Reshaping a nanobody against ribosomal protein uL23

The residue that stands out at this site is a phenylalanine on one of the target's helices, in a neighborhood of leucines, lysines and arginines. The target was uL23, a large ribosomal subunit protein from Buchnera aphidicola, and the binder was a 126-residue nanobody.

Target sequence: MISEERLLKILLSPHVSEKTSISMEKFNTVVLKVLNNATKYEIKYAVKKIFDVDVDSIKTLKVKGKKKRQSNRIIQRSHWKKAYIKVKKGCNLDFIGNTE

Starting nanobody: QVQLQESGGGLVMTGGSLRLSCAVSGRGIILIRRAWFRQAPGKEREFVSGMYLARDITYSADSVKDRFTISRDKTKNTVYLQMNSLKPEDTAVYYCAAVVEDLDSDDDDDGINVYWGQGTQVTVSS

Modelled complex:
């Protein structure tokens, strides 16, 4: 089964923008950055376990990590996955949070 | 090489307040997310509150969202959990966690790792 450590690694961050806020309000869809090798099952399980939110469907898109300069070297940041997560109607969406 | 140091736990009366702190130290890391979890005796560890660091987006479990607030001090790489209106049901060991990208790590998971503090006891008496 999915280990506790892996469970915590899967959900990296919410992806919040004006466009994603509209998707949340109109389509019950939230966008998260997730671990590159996360499966749809793992993402669904993690969202349910951590946020107690039932998931209707998930779509994913792989994103290549950006190169960044750190100190005297250029590094390749880890690849990640963008997850479009349609939640069931009436579910609590507070896991996106408040950006204030 | 990444280390988390928790502080601020203790004994408090019902209705009281505590502020937990968790500092992270380490070189060559990119902090992605900070979170607080807790584990009461005989129960599984449960999520309390978390923060996405790049945009200071916070989120909290429904059971605490009106009473607990996560915040941070960017200059010290420290997160705080302000706990108000404490109840006996909040008695637990509280753990901070950090999700980081370790740039010099040999880890198999592309350098994305979770680090945990040792925990700090919070006891709420009636």
């Amino acid at each position: 089964m999915i280990s506790e450590e892996r469970l915590l690694k899967i959900l990296l961050s919410p992806h919040v923008s004006e466009k994603t806020s509209i998707s949340m309000e109109k389509f019950n869809t939230v966008v998260l950055k997730v671990l590159n090798n996360a499966t749809k099952y793992e993402i669904k399980y993690a969202v349910k376990k951590i946020f107690d939110v039932d998931v209707d469907s998930i779509k994913t898109l792989k994103v290549k990590g950006k190169k960044k300069r750190q100190s005297n070297r250029i590094i390749q940041r880890s690849h990640w996955k963008k997850a479009y997560i349609k939640v069931k109607k009436g579910c609590n969406l507070d896991f996106i949070g408040n950006t204030e | 090489q990444v280390q988390l140091q928790e502080s601020g736990g203790g004994l408090v009366m019902t209705g009281g307040s505590l502020r937990l702190s968790c500092a992270v130290s380490g070189r060559g890391i990119i902090l992605i997310r900070r979170a607080w979890f807790r584990q009461a005796p005989g129960k599984e560890r449960e999520f309390v509150s978390g923060m996405y660091l790049a945009r200071d987006i916070t989120y909290s479990a429904d059971s605490v969202k009106d009473r607990f607030t996560i915040s941070r001090d960017k200059t010290k790489n420290t997160v705080y959990l302000q706990m108000n209106s404490l109840k006996p049901e909040d008695t637990a060991v509280y753990y901070c966690a950090a999700v980081v990208e370790d740039l010099d790590s040999d880890d198999d998971d592309d350098g994305i790792n979770v680090y945990w503090g040792q925990g700090t006891q919070v006891t709420v008496s009636s």

Nobody measured binding here; every structure and outcome came from a prediction model. A script chose the swaps, always in the nanobody, and applied them to the working design, meaning the best so far. Only improvements were carried forward. Numbering runs sequentially along each chain, with no antibody scheme.

Design 1 was I32E + D104F, in the binding loops CDR1 and CDR3. The starting nanobody had no reliable placement on the target, so neither old residue had known partners. Basically, the pair pushed predicted binding nowhere. The variant was just as hard to place.

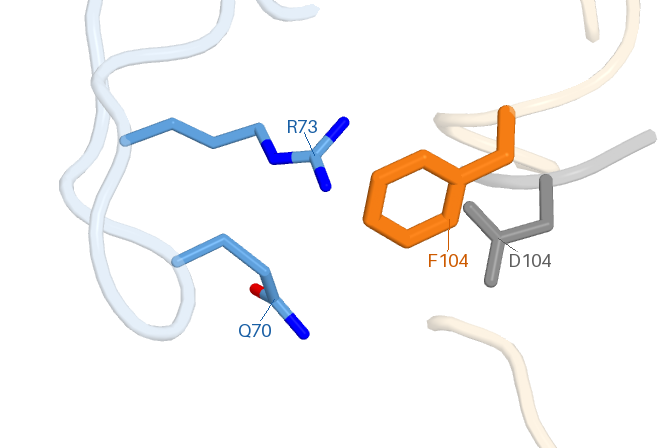
D104F near target Gln70 and Arg73, with the old side chain gray, the new one orange and target residues blue, as in all the close-ups. Here and below, any dashes link polar atoms that lie close in one sampled model; the text goes by what most predictions agree on, which may be fewer bonds.

Design 2, Y52F + R55G + L103D, changed two CDR2 residues and one in CDR3, again without known partners. The predicted effect on binding was null. Phe52 did settle against target Leu12, Ser13, Pro14 and Phe51, a plausible home for a nonpolar ring, but Gly55 and Asp103 found no lasting contact.

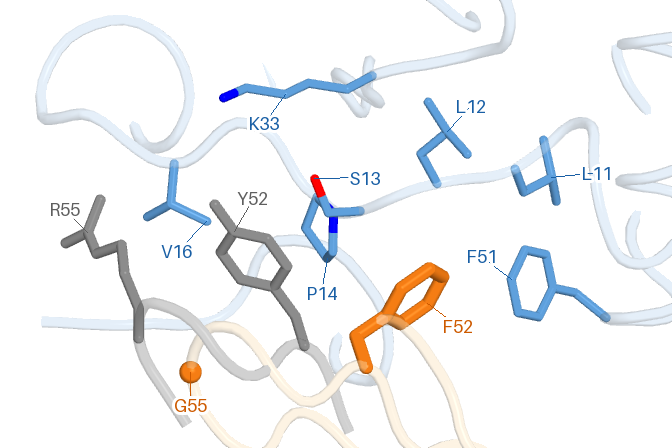
Y52F + R55G near target Leu12, Pro14 and Phe51.

Design 3, I32L + Y52D + L103Q, altered one residue in each loop of the still unplaced starting nanobody. Judged against that working design, its predicted hold was looser. No clear binding mode emerged, so contacts could not explain the drop.

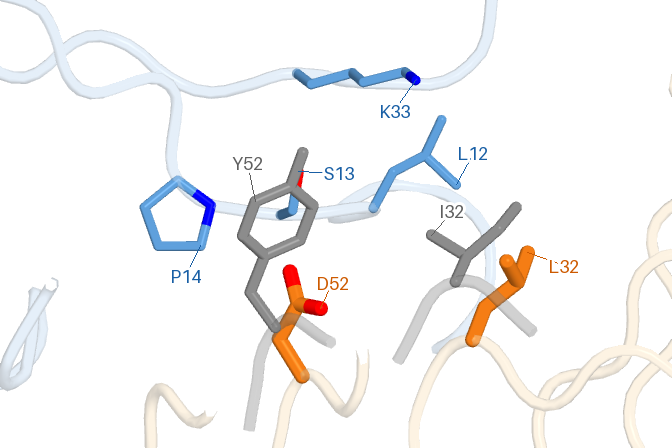
Y52D + I32L near target Leu12, Pro14 and Lys33.

Design 4 was G28N + I57F, replacing a CDR1 glycine and a CDR2 isoleucine, neither with known contacts. The change seemed to help predicted binding, and this became the working design, now with a defined pose. Asn28 hydrogen-bonded to target Gln70, while Phe57 lay against target Phe51, Asp94 and Phe95. A ring meeting two other rings could be a good anchor, though either swap might have mattered.

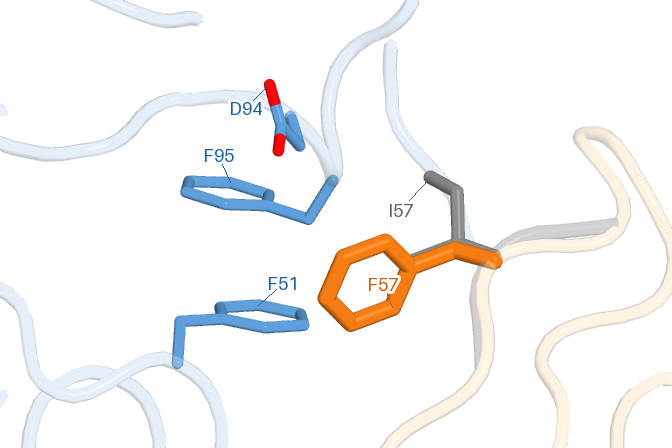
I57F beside target Phe51, Asp94 and Phe95, with the old binder laid onto the new pose.

Design 5 was Y52W + I112E. Tyr52 had rested on target Leu11, Leu12 and Phe51 and hydrogen-bonded to the Leu11 backbone. Ile112, in CDR3, had touched target Leu12, Leu35 and Ser78, with a backbone hydrogen bond to Lys9. By prediction, this was likely a major setback. The pose became uncertain, perhaps because tryptophan was too bulky or because a charge landed among leucines.

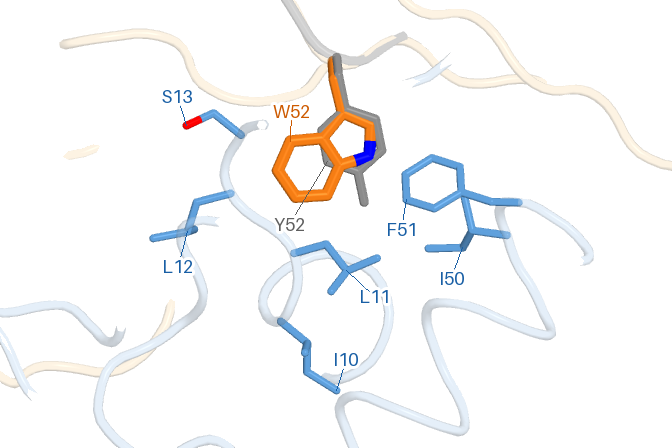
Y52W near target Leu11, Leu12 and Phe51, with the variant laid onto the earlier pose.

Design 6 was A35V + L103T + I112L. Ala35 had grazed target Leu8, Leu103 had leaned on target Ile75, and Ile112 had sat by target Leu12 and Leu35. Basically, the swaps pushed predicted binding downward. No dependable pose remained. These were modest chemical changes, which suggested that shape mattered at one or more of the positions.

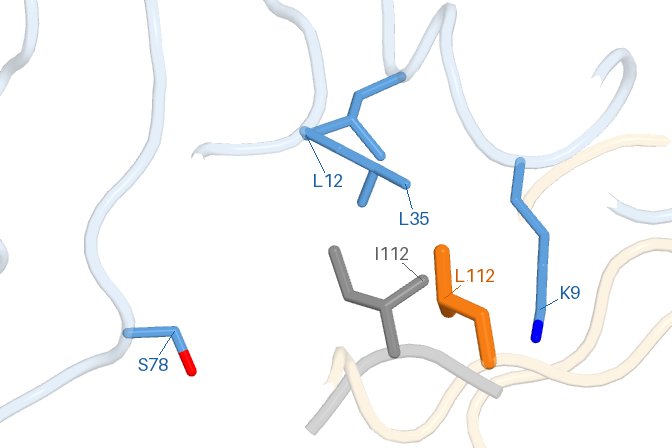
I112L near target Lys9, Leu12, Leu35 and Ser78.

Design 7 was R33T + Y59L + D106F. Arg33 had lain against target Leu8 and hydrogen-bonded to its backbone, Tyr59 had covered target Ile50, and Asp106 had brushed target Ile75. The computed effect on binding was unfavorable, and the model could no longer place the nanobody. Threonine was probably too short to replace arginine's bond, though the other swaps may have contributed.

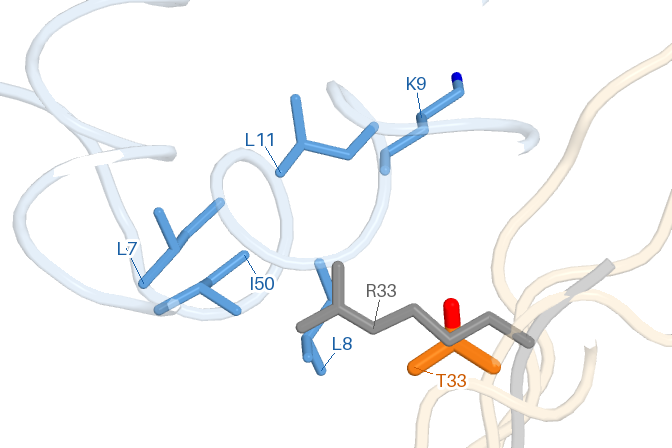
R33T near target Leu8, Lys9 and Leu11.

Design 8 was I30G + F57L. Ile30 had just reached target Arg77, and Phe57 had nestled against target Phe51, Asp94 and Phe95. Against the working design, the modelled grip was looser, with no clear pose. Both aliphatic residues tried at 57 appeared only in unplaced designs, hinting that the ring mattered, but glycine could also have loosened CDR1.

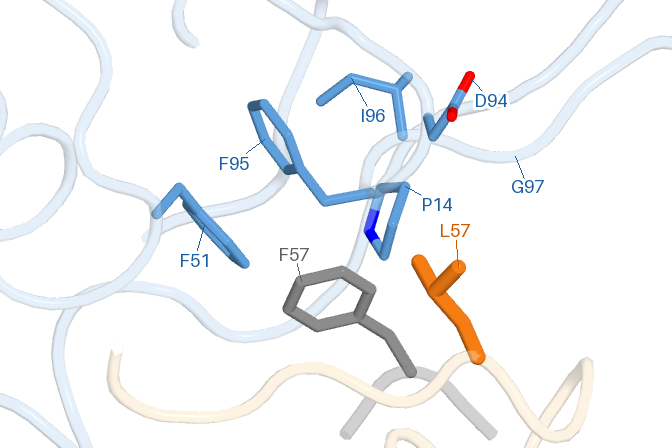
F57L near target Phe51, Asp94 and Phe95.

Design 9, L103R + D106Q, replaced two CDR3 residues that had touched target Ile75, the leucine fully and the aspartate only lightly. The change seemed to hurt predicted binding, and the placement became unreliable. Adding a positive charge and removing a negative one plausibly suited neither target Arg73 nor Arg77 nearby.

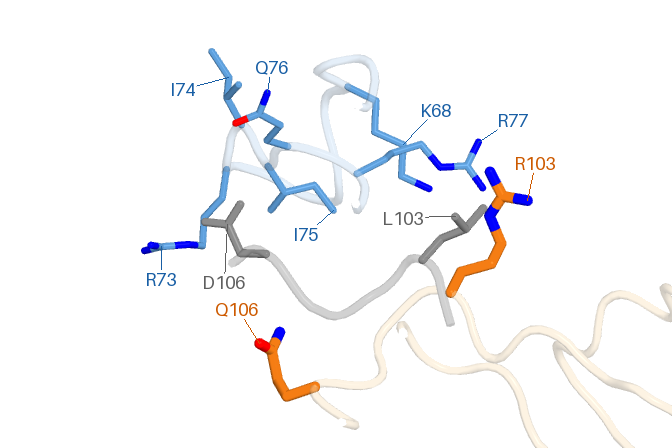
L103R + D106Q near target Arg73, Ile75 and Arg77.

Design 10 was E101L + D108E + I112V, all in CDR3. Glu101 had formed a salt bridge with target Arg77 and hydrogen bonds to target Ser78, including its backbone. Asp108 had skimmed that serine, and Ile112 had met target Leu12 and Leu35. This was likely a severe setback for predicted binding. No pose held up. Leucine could supply none of glutamate's polar interactions, making it the main suspect.

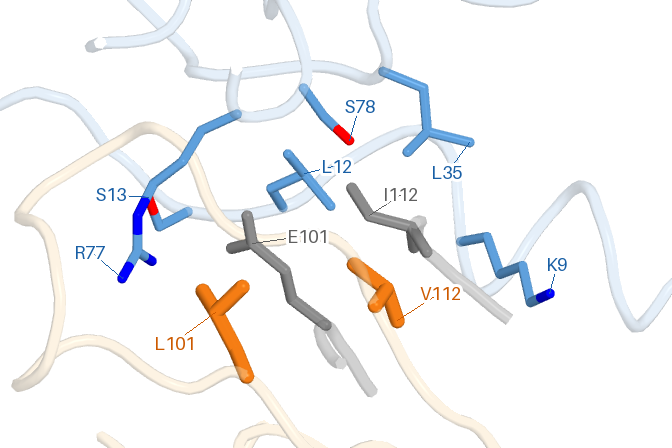
I112V + E101L near target Leu12, Leu35, Arg77 and Ser78.

Design 11 was Y59L + D109G + I112P. Tyr59 had rested on target Ile50, Asp109 had grazed target Ser78 and His79, and Ile112 had its leucine contacts and backbone bond to target Lys9. Basically, computed binding went down, and the pose was again uncertain. Proline restricts the backbone and lacks an amide hydrogen, so it may have disturbed that bond.

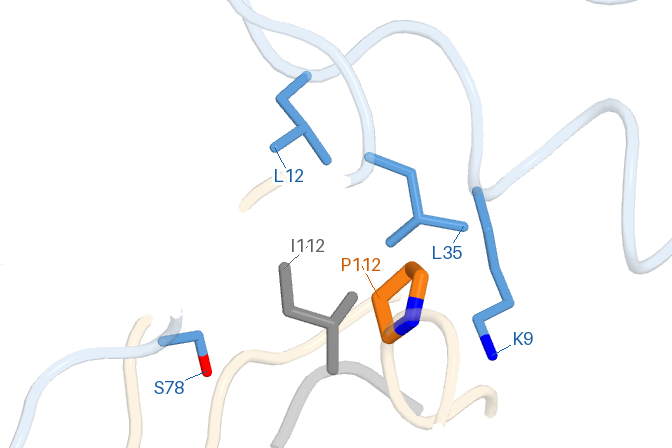
I112P near target Lys9, Leu12 and Leu35, with the variant laid onto the earlier pose.

Design 12 was Y52F + A54S + D104F. Tyr52 had contacted target Leu11, Leu12 and Phe51, with its hydrogen bond to Leu11, while Ala54 and Asp104 had only brushed target Ser13 and Arg73, respectively. The predicted effect was favorable, making this the working design. Phe52 gave up the hydrogen bond but added target Ser13 and Pro14 to its contacts. Phe104 lay against target Arg73 and Ile75, and Ser54 stayed peripheral. Ile112 traded packing on target Leu12 for Lys9. Better ring packing probably helped. Both phenylalanines had appeared in neutral designs earlier, so their value may have depended on context.

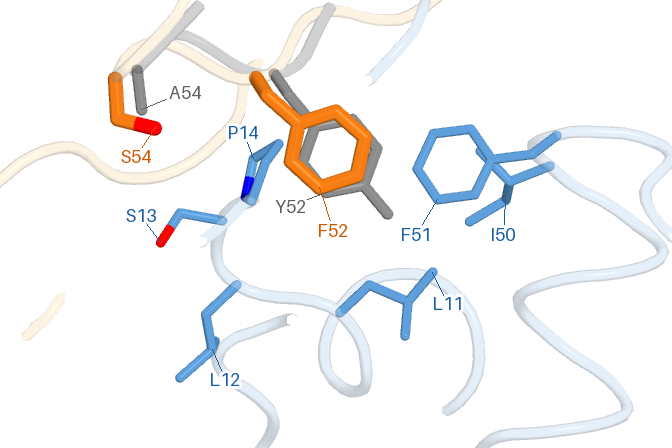
Y52F + A54S near target Leu11, Leu12, Ser13, Pro14 and Phe51.

Design 13 was R33G + L103G + D109E. Arg33 had hydrogen-bonded to the backbone of target Leu8 and Leu11, Leu103 had touched target Ile75, and Asp109 had no regular partner. Next to the working design, the predicted hold was much looser. None of the new residues kept a contact, and Glu101 lost its packing on target Arg77 and its bond to the Ser78 backbone. Removing two side chains apparently unsettled other contacts too.

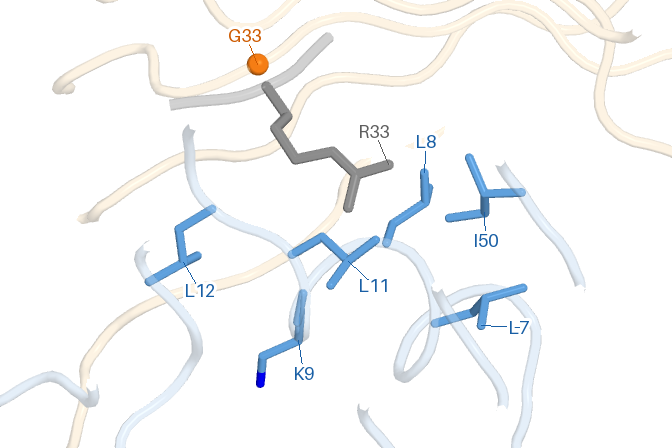
R33G near target Leu8, Leu11 and Leu12.

Design 14 was A97T + L103E. Ala97, at the base of CDR3, had skimmed target Leu8, and Leu103 had leaned on target Ile75. The change seemed to hurt in the model. Thr97 gained packing on Leu8, but Glu103 only grazed target Lys68, Ile75 and Arg77. Glu101 lost its packing on Arg77 and both bonds to target Ser78. Even near positive charges, position 103 appeared to be better served by leucine, possibly because it steadied the loop.

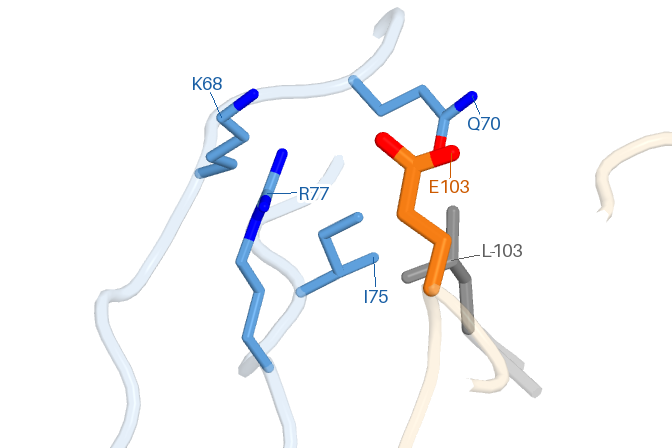
L103E near target Lys68, Ile75 and Arg77.

Design 15 was F52L + R55Y + Y59W, all in CDR2. Phe52 had spanned target Leu11 through Pro14 plus Phe51, Arg55 had rested on target Pro14 and Val16, and Tyr59 on target Ile50. This was likely a large setback, according to the prediction. The nanobody could not be placed reliably. Leucine may have underfilled the ring's space, or the larger aromatics may have crowded the loop.

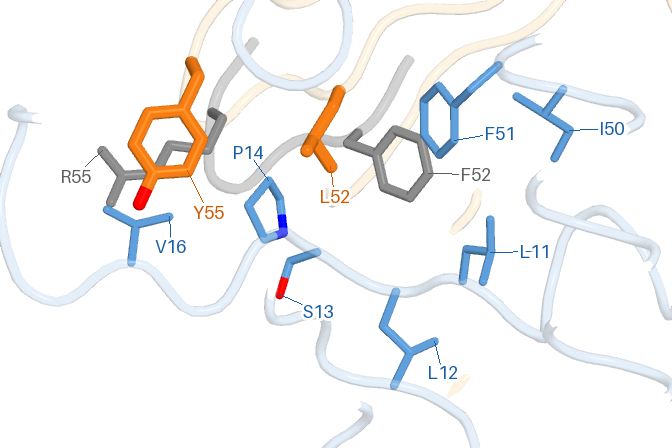
F52L + R55Y near target Leu12, Pro14, Val16 and Phe51.

Design 16 was I32E + R55V. Ile32 had touched target Leu12, and Arg55 had lain across target Pro14 and Val16. Basically, the pair pushed predicted binding upward, and it became the working design. Glu32 kept the Leu12 contact and added a salt bridge to target Lys33, while Val55 touched only Pro14. Ile112 regained target Leu12, though framework Arg45 lost a salt bridge to target Glu4. The new charge pair may explain the gain, as may shedding an arginine near a lysine-rich target. I32E had been part of neutral design 1, before there was a defined pose.

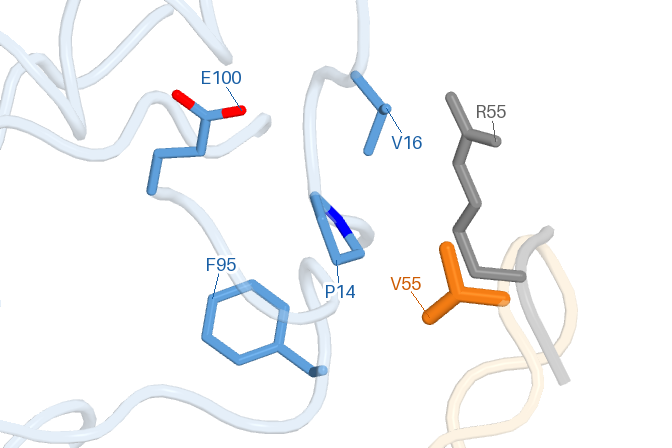
R55V near target Pro14, Val16 and Phe95.

Design 17 was I30G + G111Y. Ile30 had by now packed against target Arg77, and Gly111 in CDR3 had brushed target Ser78. The computed effect on binding was strongly unfavorable. Tyr111 did reach target Leu35 and Ser78 and hydrogen-bonded to the His79 backbone. However, Gly30 touched nothing consistently, and packing was lost between Glu101 and target Arg77 and between Glu32 and target Leu12. The new contacts apparently did not make up for those losses.

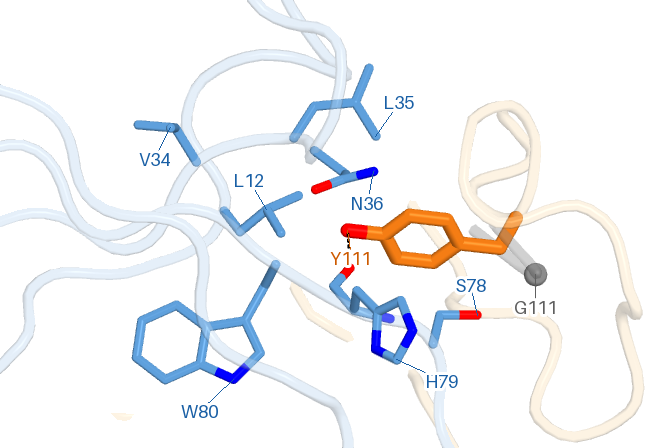
G111Y near target Leu35, Ser78 and His79.

Design 18 was I30D + Y59S, replacing the residues that had packed on target Arg77 and Ile50, respectively. Compared with the working design, the expected grip was far looser, and no convincing pose survived. Aspartate might have paired with the arginine, but both swaps removed nonpolar surface, which probably counted for more.

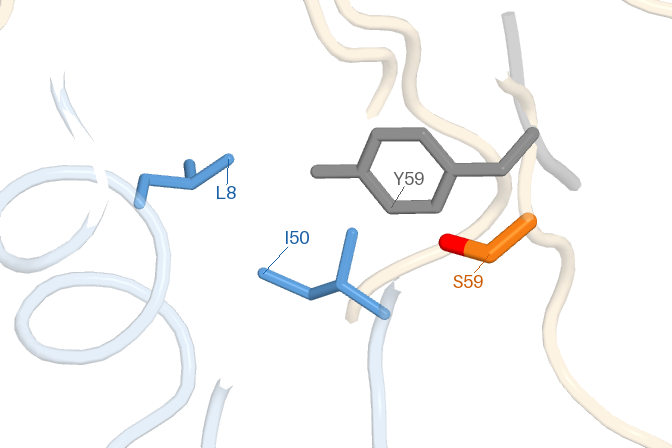
Y59S near target Leu8 and Ile50.

Design 19 was D106E + D110N, both in CDR3. Asp106 had no lasting contact at this point, and Asp110 had skimmed target Leu35, Asn37 and Ser78. The change seemed to help predicted binding and was kept. Glu106 formed a salt bridge with target Arg73, presumably thanks to its extra methylene, and Phe104 added packing on target Gln70. Asn110 had no regular partner, though losing its charge may also have mattered.

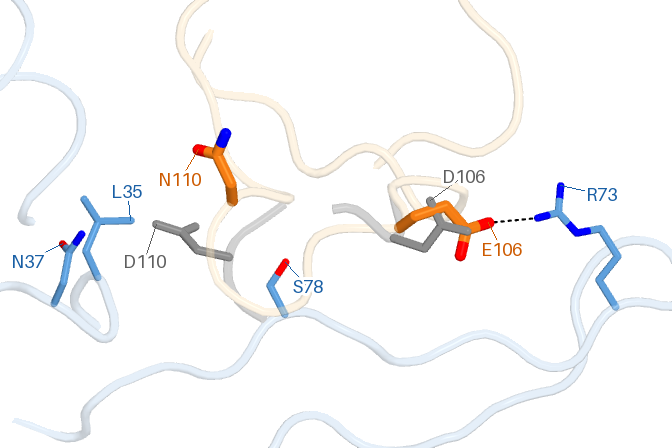
D110N + D106E near target Leu35, Asn37, Arg73 and Ser78.

Design 19 was the best overall, carrying G28N + I32E + Y52F + A54S + R55V + I57F + D104F + D106E + D110N. Its predicted binding was far better than the start's, although confidence in the interface was only moderate.

Final nanobody: QVQLQESGGGLVMTGGSLRLSCAVSGRNIILERRAWFRQAPGKEREFVSGMFLSVDFTYSADSVKDRFTISRDKTKNTVYLQMNSLKPEDTAVYYCAAVVEDLFSEDDDNGINVYWGQGTQVTVSS

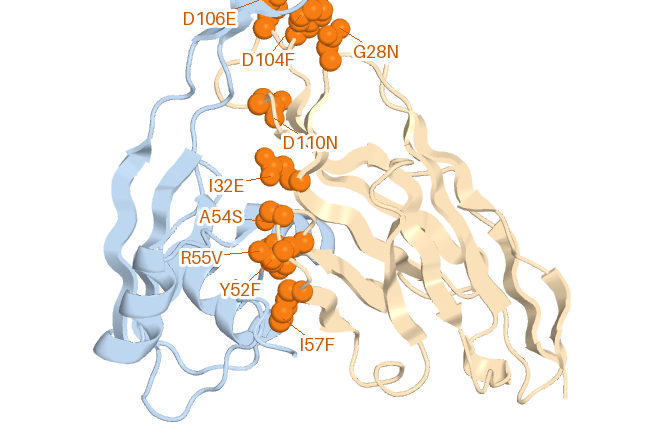
The whole final complex, with the target pale blue, the binder pale orange and side chains that differ from the start as orange spheres.

Since swaps always came in groups, the preference at any one position remained an inference. The predictions favored aromatic cover for the target's nonpolar patch: binder Phe52 over target Leu11 to Pro14 and Phe51, binder Phe57 against target Phe51 and Phe95, and binder Tyr59 on target Ile50. They also favored keeping binder Arg33 to reach the backbone of target Leu8 and Leu11, and binder Ile112 between target Leu12 and Leu35.

At the target's positive residues, the predictions favored glutamates: binder Glu32 for Lys33, Glu101 for Arg77 and neighboring Ser78, and Glu106 for Arg73. These worked alongside nonpolar packing, with binder Ile30 on target Arg77 and binder Leu103 and Phe104 on target Ile75, while binder Asn28 hydrogen-bonded to target Gln70 and Ser71.

The things to avoid, on these predictions, were glycine or polar replacements for binder Ile30 and Leu103, shortening Arg33, stripping the charge from Glu101, moving away from a six-membered aromatic ring at 52, 57 or 59, and assuming that even leucine or valine could stand in for Ile112.